The target is an ASCH domain-containing protein from the Bacteroidota/Chlorobiota group.

Here is its sequence: MIITENTLLFADRLKESGFDINTEKPSTGKFGDSKAMSDYLIALILEGKKTATCGLLESWKKFEEPVPTVGDIEIVLDWNDEPAAAIQYTEVEIKPFNQISEDFAKDEGEGDGSFQYWREAHLKFFNRECKLMDREFSEDDEIVCLRFELVGKFVMEM

And here is our starting minibinder: FHFPHFYFFAILRLIKAGDEDALEKAIALVRKALKTNDMTKKAIEYFIENVDKYIKENEGNEEVRRLLEEIQALLRQYLRIKQ

Backbone model:
């Protein structure tokens, strides 16, 4: 991940607040596959409406990225690679897409909050991602299901 | 939607779009990601394989091929550094 001066500053502030974070190389992540989606999902996180997210397990494994563990802190970057929020993972579960619960889907906080909206949006997203990797998405594909708490918002001025 | 390898997928999407403007943006992102050491060796190798495919598919389009070859040269240079 690209790490800017503001991201390092945010990591220092989080450590000063008592969080166990690597201030030299903090963990970062991004949400959404367009600027519009990124801005939307980040706003939901900052508003406390989005407390869960998920992704295709293959994306972690194929590129040797560690799956998050409970207690891990991640700095959420916006589309411009600047920090927006810090989250701490509270739950990590790997399960097939077709076994993801309605309660988990609701906690992702997207759209009208319905399971049908969540399902349609994620089918579109995972189909796009798998197509980029020249394969079909299957509802049996394993999904990393993550729950988190907002633990910081980035502001330039204190 | 959470992206553990965001820049890889962003670049791949631009390469698959395949027009000159998309490929120029892809070159800029490759330079940025490699300068910050934001790609694993396996990600770079996977990417090189994909670019080889698109070079072969675009043999008749000189400017697209030139831009794809520039991406490949950048990736190969940084693969040597990561060894």
């Amino acid at each position: 991940m690209i790490i800017t001066e503001n991201t390092l500053l945010f990591a220092d502030r989080l450590k000063e607040s008592g969080f166990d974070i690597n201030t030299e190389k903090p963990s970062t992540g991004k949400f959404g596959d367009s600027k519009a989606m990124s801005d939307y999902l980040i706003a939901l996180i900052l508003e406390g409406k989005k407390t869960a997210t998920c992704g295709l397990l293959e994306s972690w494994k194929k590129f040797e990225e560690p799956v998050p563990t409970v207690g891990d802190i991640e700095i959420v970057l916006d589309w411009n690679d600047e920090p927006a929020a810090a989250i701490q993972y509270t739950e990590v579960e790997i399960k097939p897409f077709n076994q993801i619960s309605e309660d988990f889907a609701k906690d992702e906080g997207e759209g009208d909050g319905s399971f049908q909206y969540w399902r349609e949006a994620h089918l579109k997203f995972f189909n796009r991602e798998c197509k980029l990797m020249d394969r079909e998405f299957s509802e049996d594909d394993e999904i990393v299901c993550l729950r988190f708490e907002l633990v910081g918002k980035f502001v330039m001025e204190m | 939607f959470h992206f553990p390898h965001f820049y890889f997928f962003a670049i791949l999407r631009l390469i698959k779009a395949g027009d000159e403007d998309a490929l120029e943006k892809a070159i800029a992102l490759v330079r940025k990601a490699l300068k910050t050491n934001d790609m694993t060796k396996k990600a770079i190798e996977y990417f090189i394989e994909n670019v080889d495919k698109y070079i072969k598919e675009n043999e008749g389009n000189e400017e697209v091929r030139r831009l794809l070859e520039e991406i490949q040269a950048l990736l190969r240079q940084y693969l040597r550094i990561k060894q």

Every structure and outcome we discuss is a computed view of the interface, not a laboratory measurement.

Our first candidate, with F1K, F3Q, F9K and D38K in the binder, seems to leave predicted affinity intact. Lys1 keeps the old ring's contacts and adds a salt bridge to the target's Glu110, while Gln3 preserves a backbone hydrogen bond to target Lys30. Lys9 gives up target Phe63 and Met133 but pairs with Glu129. New polar bonds may offset the lost packing. The starting design remains our baseline, the best so far.

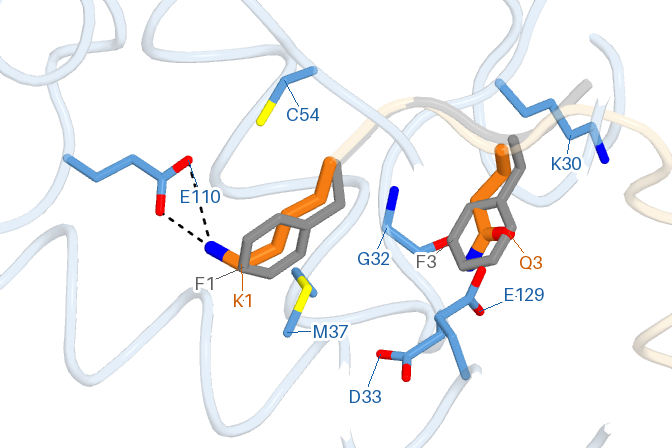
Here are F1K and F3Q near target Lys30, Gly32 and Glu110, with old side chains gray, new ones orange and target residues blue. Here and below, any dashes link polar atoms that lie close in one sampled model; the text goes by what most predictions agree on, which may be fewer bonds.

P4V, F6A and D38S leave the binder's modelled hold about as it was. Val4 covers the target's Ser59 and Trp60 as proline did. Ala6 loses target Met1 and Trp79, but Ser38 bonds to the backbone of Met1 and Ile2, which may compensate. We keep the baseline.

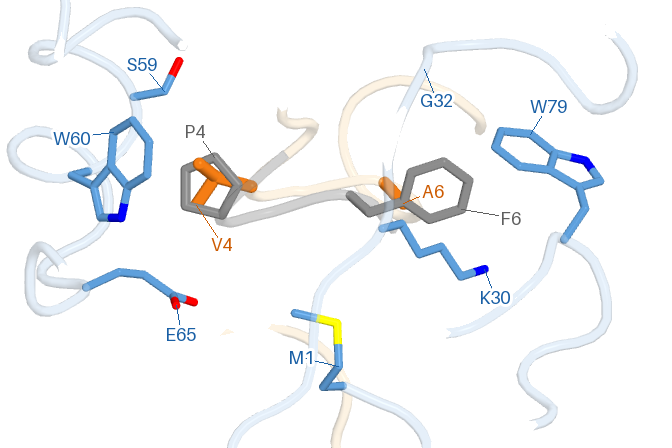
P4V and F6A are shown with target Lys30, Trp60 and Trp79.

In the prediction, H2N, F6Q and D38L appear to compromise binding. The baseline's His2, in the opening loop, hydrogen-bonds to target Glu74 and Tyr89, and its Phe6 lies against target Met1 and Trp79. The candidate cannot be placed reliably, so we cannot say which contacts survive, and we set it aside.

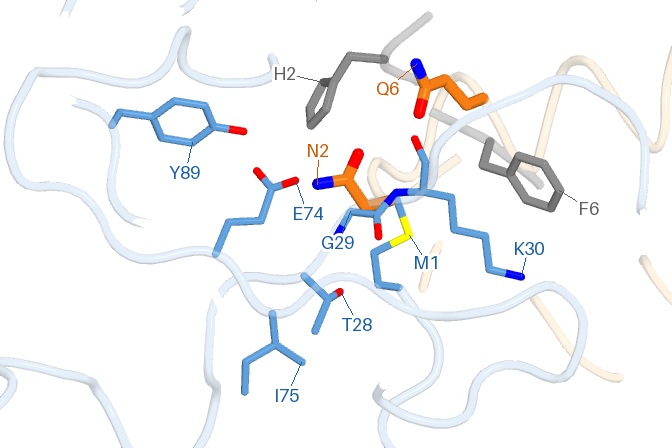
H2N and F6Q are laid onto the earlier design's pose, near target Met1, Glu74 and Tyr89.

Now three loop mutations, F1S, F3G and D38A, which are predicted to strengthen binding. Ser1 keeps the backbone bond to target Gly32 and still touches Phe125. Gly3 only grazes target Lys30, and Ala38 rests on target Met1 without aspartate's hydrogen bond. The contacts shrink, so they do not explain the gain. This becomes our baseline.

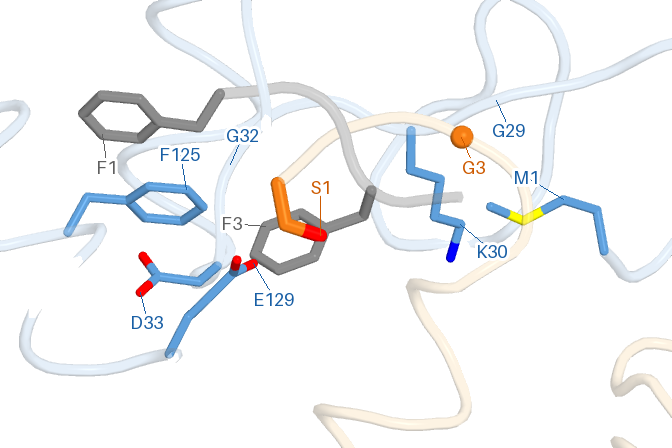
We see F1S and F3G beside target Lys30, Gly32 and Phe125.

F9N, A38V and Y46I seem to diminish predicted affinity sharply. In the baseline, Phe9 meets target Glu129 and Met133, and Tyr46 meets target Lys62 and Phe63. Removing both rings may strip packing from these target helices, though we have no trustworthy pose to check. We carry none of these forward.

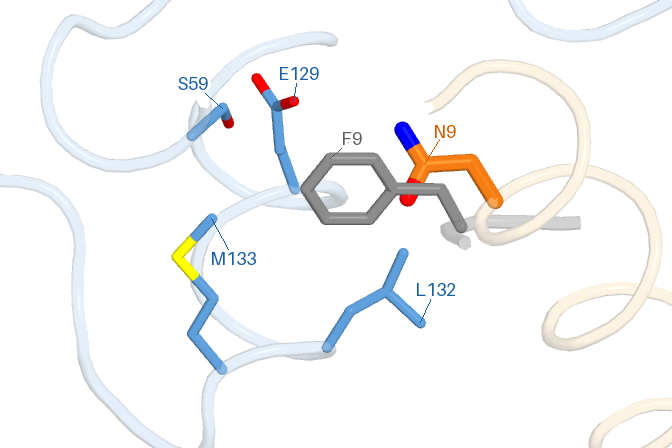
This is F9N among target Glu129, Leu132 and Met133.

T36W alone leaves the computed hold tighter than the baseline's. This position in the binder's second helix touches target Ile2 before and after. The larger, more hydrophobic tryptophan plausibly covers that side chain better, and we adopt it.

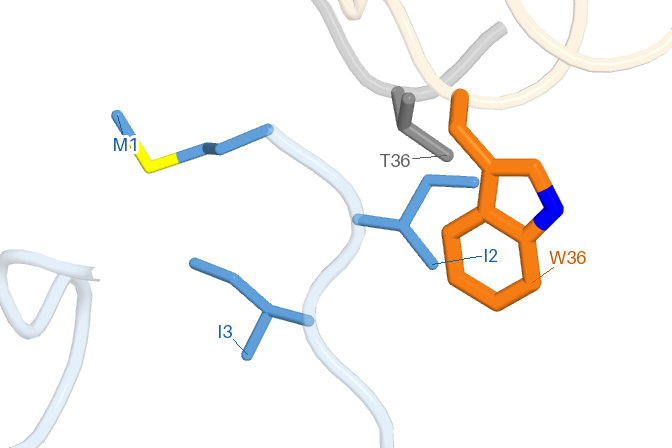
T36W appears beside target Met1, Ile2 and Ile3.

By the calculation, H5F, W36A, A43M and I44V appear to boost binding greatly. Where His5 touched target Phe63 and Glu65, Phe5 also reaches Ser59 and Trp60, and a nonpolar ring should suit this aromatic patch. Met43 stays on target Phe63, Ala36 still meets target Ile2, and Val44 makes no lasting contact with the target. We cannot credit any one mutation, and all four enter the baseline.

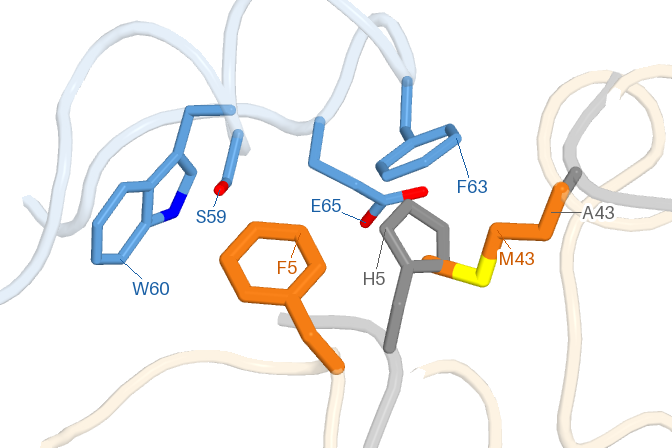
H5F and A43M are drawn with target Ser59, Trp60 and Phe63.

Turning to the second and third helices, K32R, M43I and Y46N are predicted to weaken binding severely. Arg32 preserves the salt bridge to target Asp81, and Ile43 still touches target Phe63. Asn46 keeps Phe63 too, but loses tyrosine's reach to target Lys62 and Met133, making it a reasonable suspect. The baseline stands.

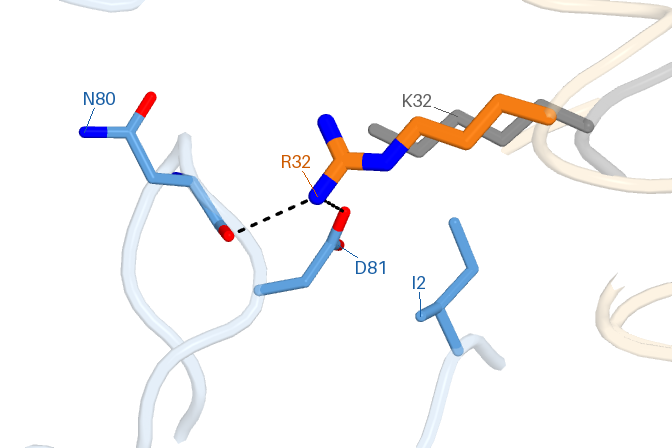
Here K32R sits near target Ile2 and Asp81.

F5D, A36M and A38K seem to cut modelled affinity steeply. Asp5 merely brushes target Ser59, abandoning Trp60 and Phe63, where a small charged group is probably a poor substitute for a ring. Met36 shifts from target Ile2 to Asp81, and Lys38 gains hydrogen bonding to target Thr28. We discard the candidate.

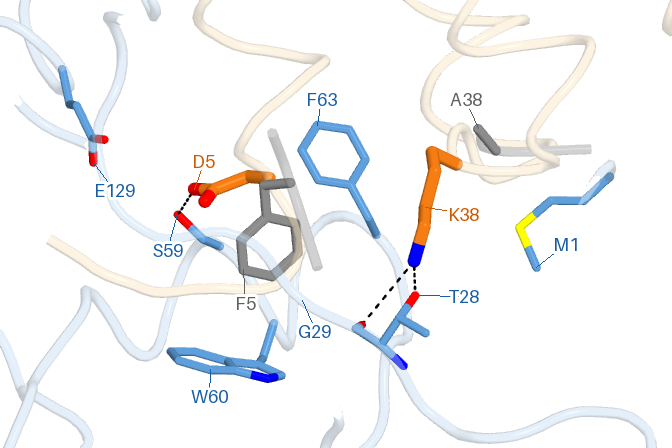
F5D and A38K are shown with target Thr28, Ser59, Trp60 and Phe63.

F5Y, F6L, Y7N and F9W leave the expected hold much looser. Tyr5 loses target Ser59 and Trp60, Leu6 leaves target Met1 and Trp79 for Phe31 and Phe125, and Asn7 drops the hydrogen bond to target Asp81. Trp9 spreads over more of the target, but the binder's first helix may have shifted out of place. We stay with the baseline.

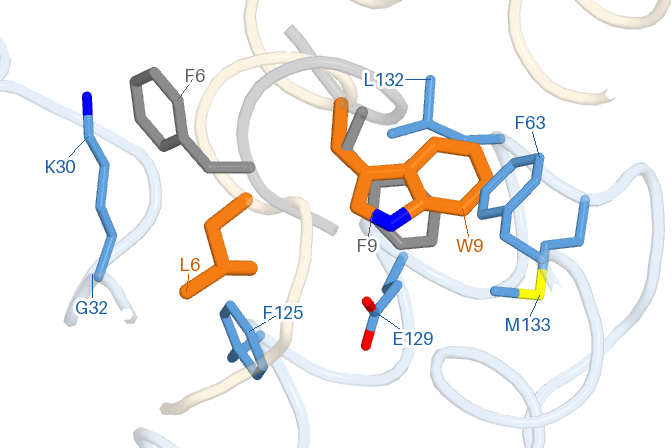
We see F9W and F6L with target Phe63, Phe125 and Leu132.

As modelled, F6V by itself appears to compromise binding. Valine, in the binder's first helix, still touches target Met1 and Lys30 but no longer reaches Trp79. This isolated mutation suggests that contact between the rings is useful, although alanine was tolerated here earlier alongside other mutations. Phe6 stays.

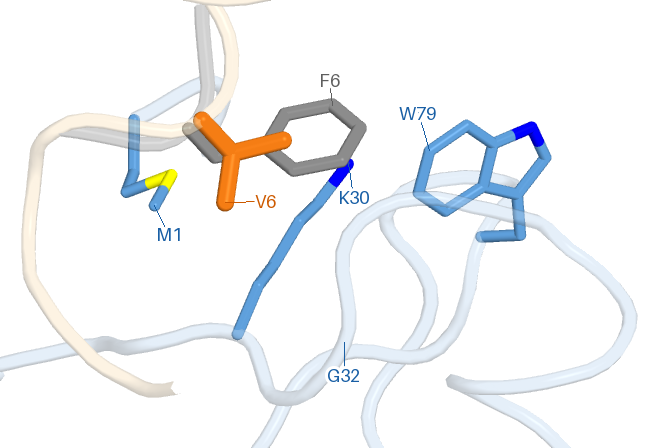
This is F6V beside target Met1, Lys30 and Trp79.

In and around the binder's first helix, F5Y, Y7R and L12I are expected to weaken binding greatly. The baseline has Phe5 on the target's aromatic patch, Tyr7 on target Met1, Ile2 and Asp81, and Leu12 on target Leu132. Arginine could in principle pair with that aspartate, but no dependable pose emerges, so the cause stays open. We drop all three.

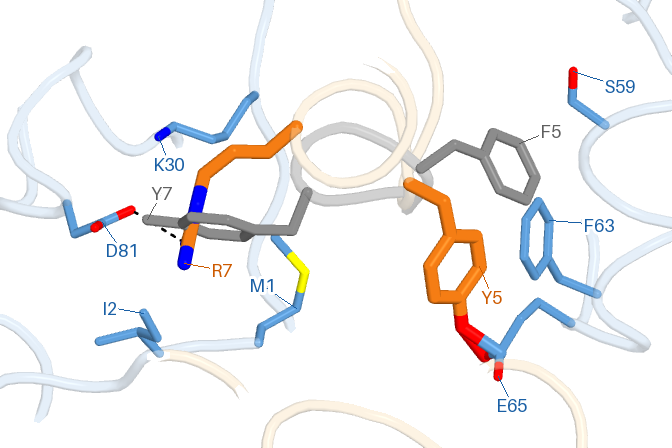
F5Y and Y7R are drawn near target Ile2, Phe63 and Asp81.

K16N, K42H and M43W seem to lower computed affinity substantially. Replacing the lysines in the first and third helices removes salt bridges to target Asp134 and Glu64. Trp43 stays on target Phe63 while the binder's Tyr46 loses it, perhaps through crowding. Either effect could matter, and we keep the baseline.

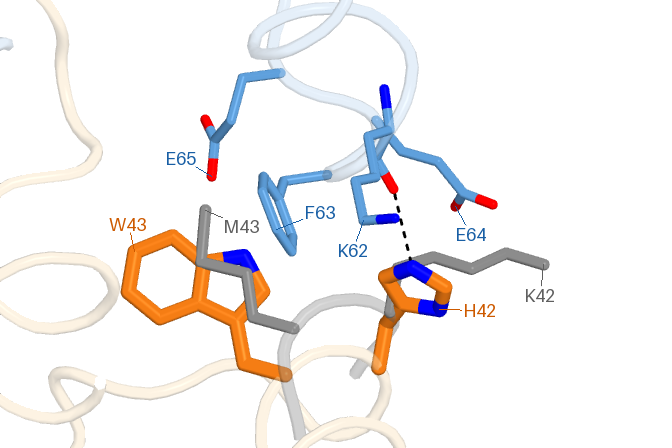
K42H and M43W appear near target Lys62, Phe63 and Glu64.

S1W, H2T, A36I and M43I leave the predicted hold looser. Trp1 adds a hydrogen bond to target Thr53, but Thr2 trades histidine's bonds to target Cys54, Glu74 and Tyr89 for one to the Lys30 backbone. Both isoleucines retain the old partners, while the binder's Phe6 and Tyr7 slip off target Met1. The losses may outweigh the additions, and the baseline stays.

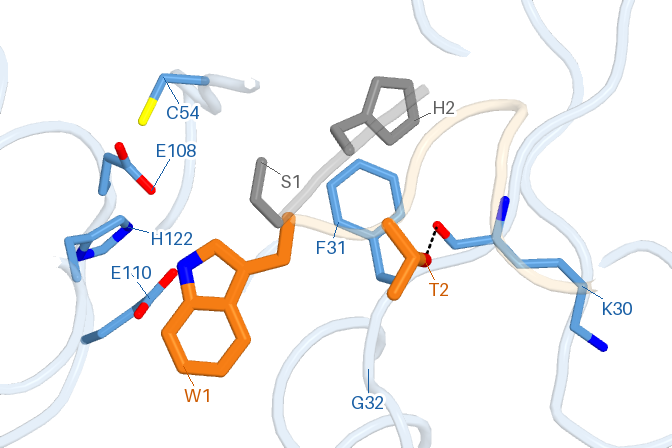
Here are S1W and H2T with target Lys30, Phe31 and Cys54.

In the model, F5Y, F9Y, L12K and M43T appear to compromise binding severely. Each makes a hydrophobic side chain more polar, where the baseline faces target Trp60, Phe63, Leu132 and Met133. That probably suits these oily surfaces poorly, although the pose is too uncertain to confirm it. We keep none of them.

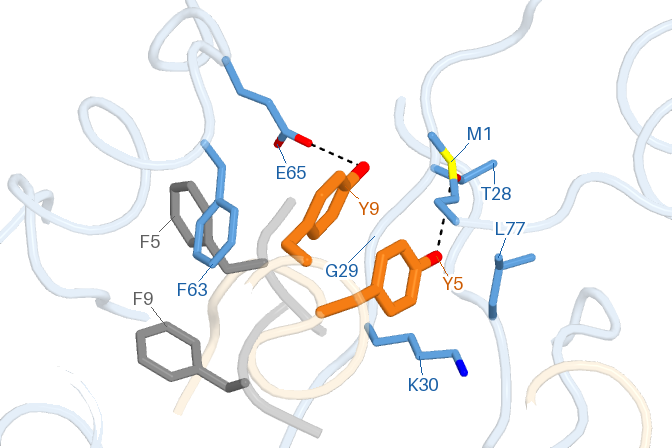
F5Y and F9Y are shown with target Met1, Lys30 and Phe63.

Spread along the binder, S1F, F8Q, M43A and Y46F are predicted to weaken binding. Phe1 regains the backbone bond to target Gly32. Gln8, Ala43 and Phe46 all still touch target Phe63, but positions 8 and 46 lose target Met133, and the binder's Lys42 loses its salt bridge. Thinner hydrophobic cover is one possible cause. We retain the baseline.

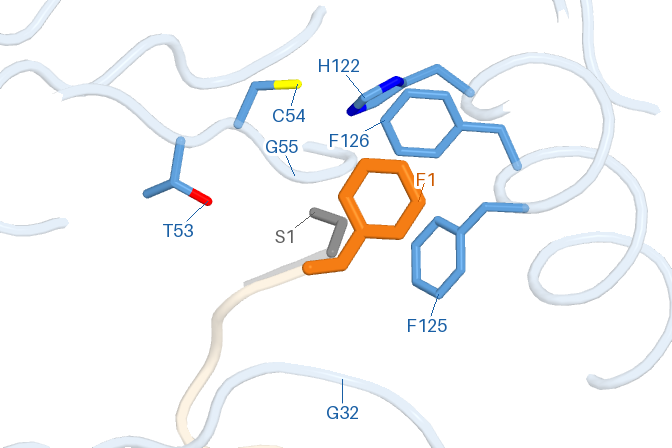
We see S1F beside target Gly32, Cys54 and Phe125.

P4I, I15M and L67G seem to enhance predicted affinity. In the opening loop, Ile4 keeps target Glu65 but lets go of Trp60. Nearby, Gly3 gains a backbone bond to target Lys30, while His2 loses its bonds to target Glu74 and Tyr89. Met15 and Gly67, both in helices, make no lasting target contact. The contacts offer no clear explanation, and we adopt all three.

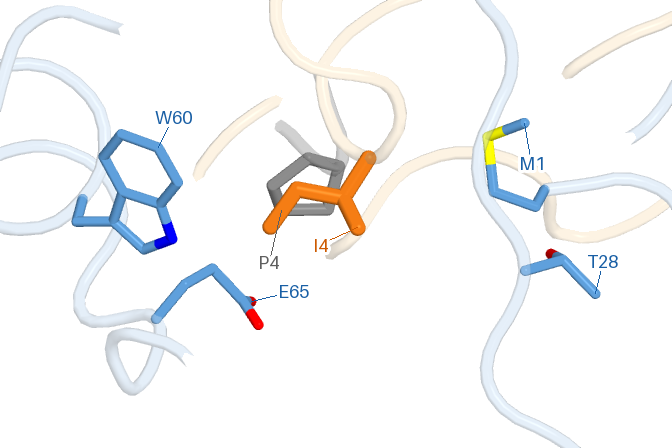
This is P4I near target Trp60 and Glu65.

That candidate is our best overall, predicted to bind far better than the starting design, with a confidently modelled interface. It carries F1S, F3G, P4I, H5F, I15M, T36A, D38A, A43M, I44V and L67G.

Here is its sequence: SHGIFFYFFAILRLMKAGDEDALEKAIALVRKALKANAMTKKMVEYFIENVDKYIKENEGNEEVRRGLEEIQALLRQYLRIKQ

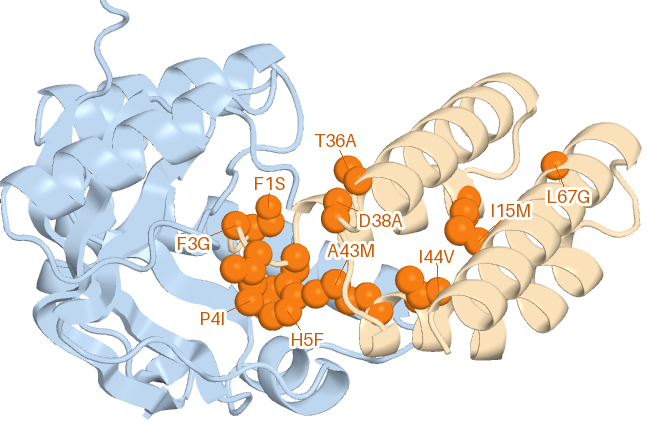
The whole final complex shows the target in pale blue and the binder in pale orange, with side chains that differ from the start as orange spheres.

So what does this target want? The predictions favor a hydrophobic, largely aromatic face. The binder's Phe5, Phe8, Met43 and Tyr46 surround target Phe63, with Phe5 also reaching target Trp60. Phe9 covers target Met133, and Leu12 covers target Leu132. Phe6 reaches target Trp79, and Tyr7 lies on target Met1 and Ile2 while hydrogen-bonding to Asp81. Around that face, the favored design keeps lysines at 16, 32 and 42, paired with target Asp134, Asp81 and Glu64. Small residues suffice at binder positions 1, 3 and 38, and a nonpolar one seems to suit 36.

The predictions argue against valine at position 6. More tentatively, because these mutations came in groups, they also disfavor polar side chains at 5, even tyrosine, along with replacing His2, removing the rings at 7, 8 or 46, and giving up the lysines' salt bridges.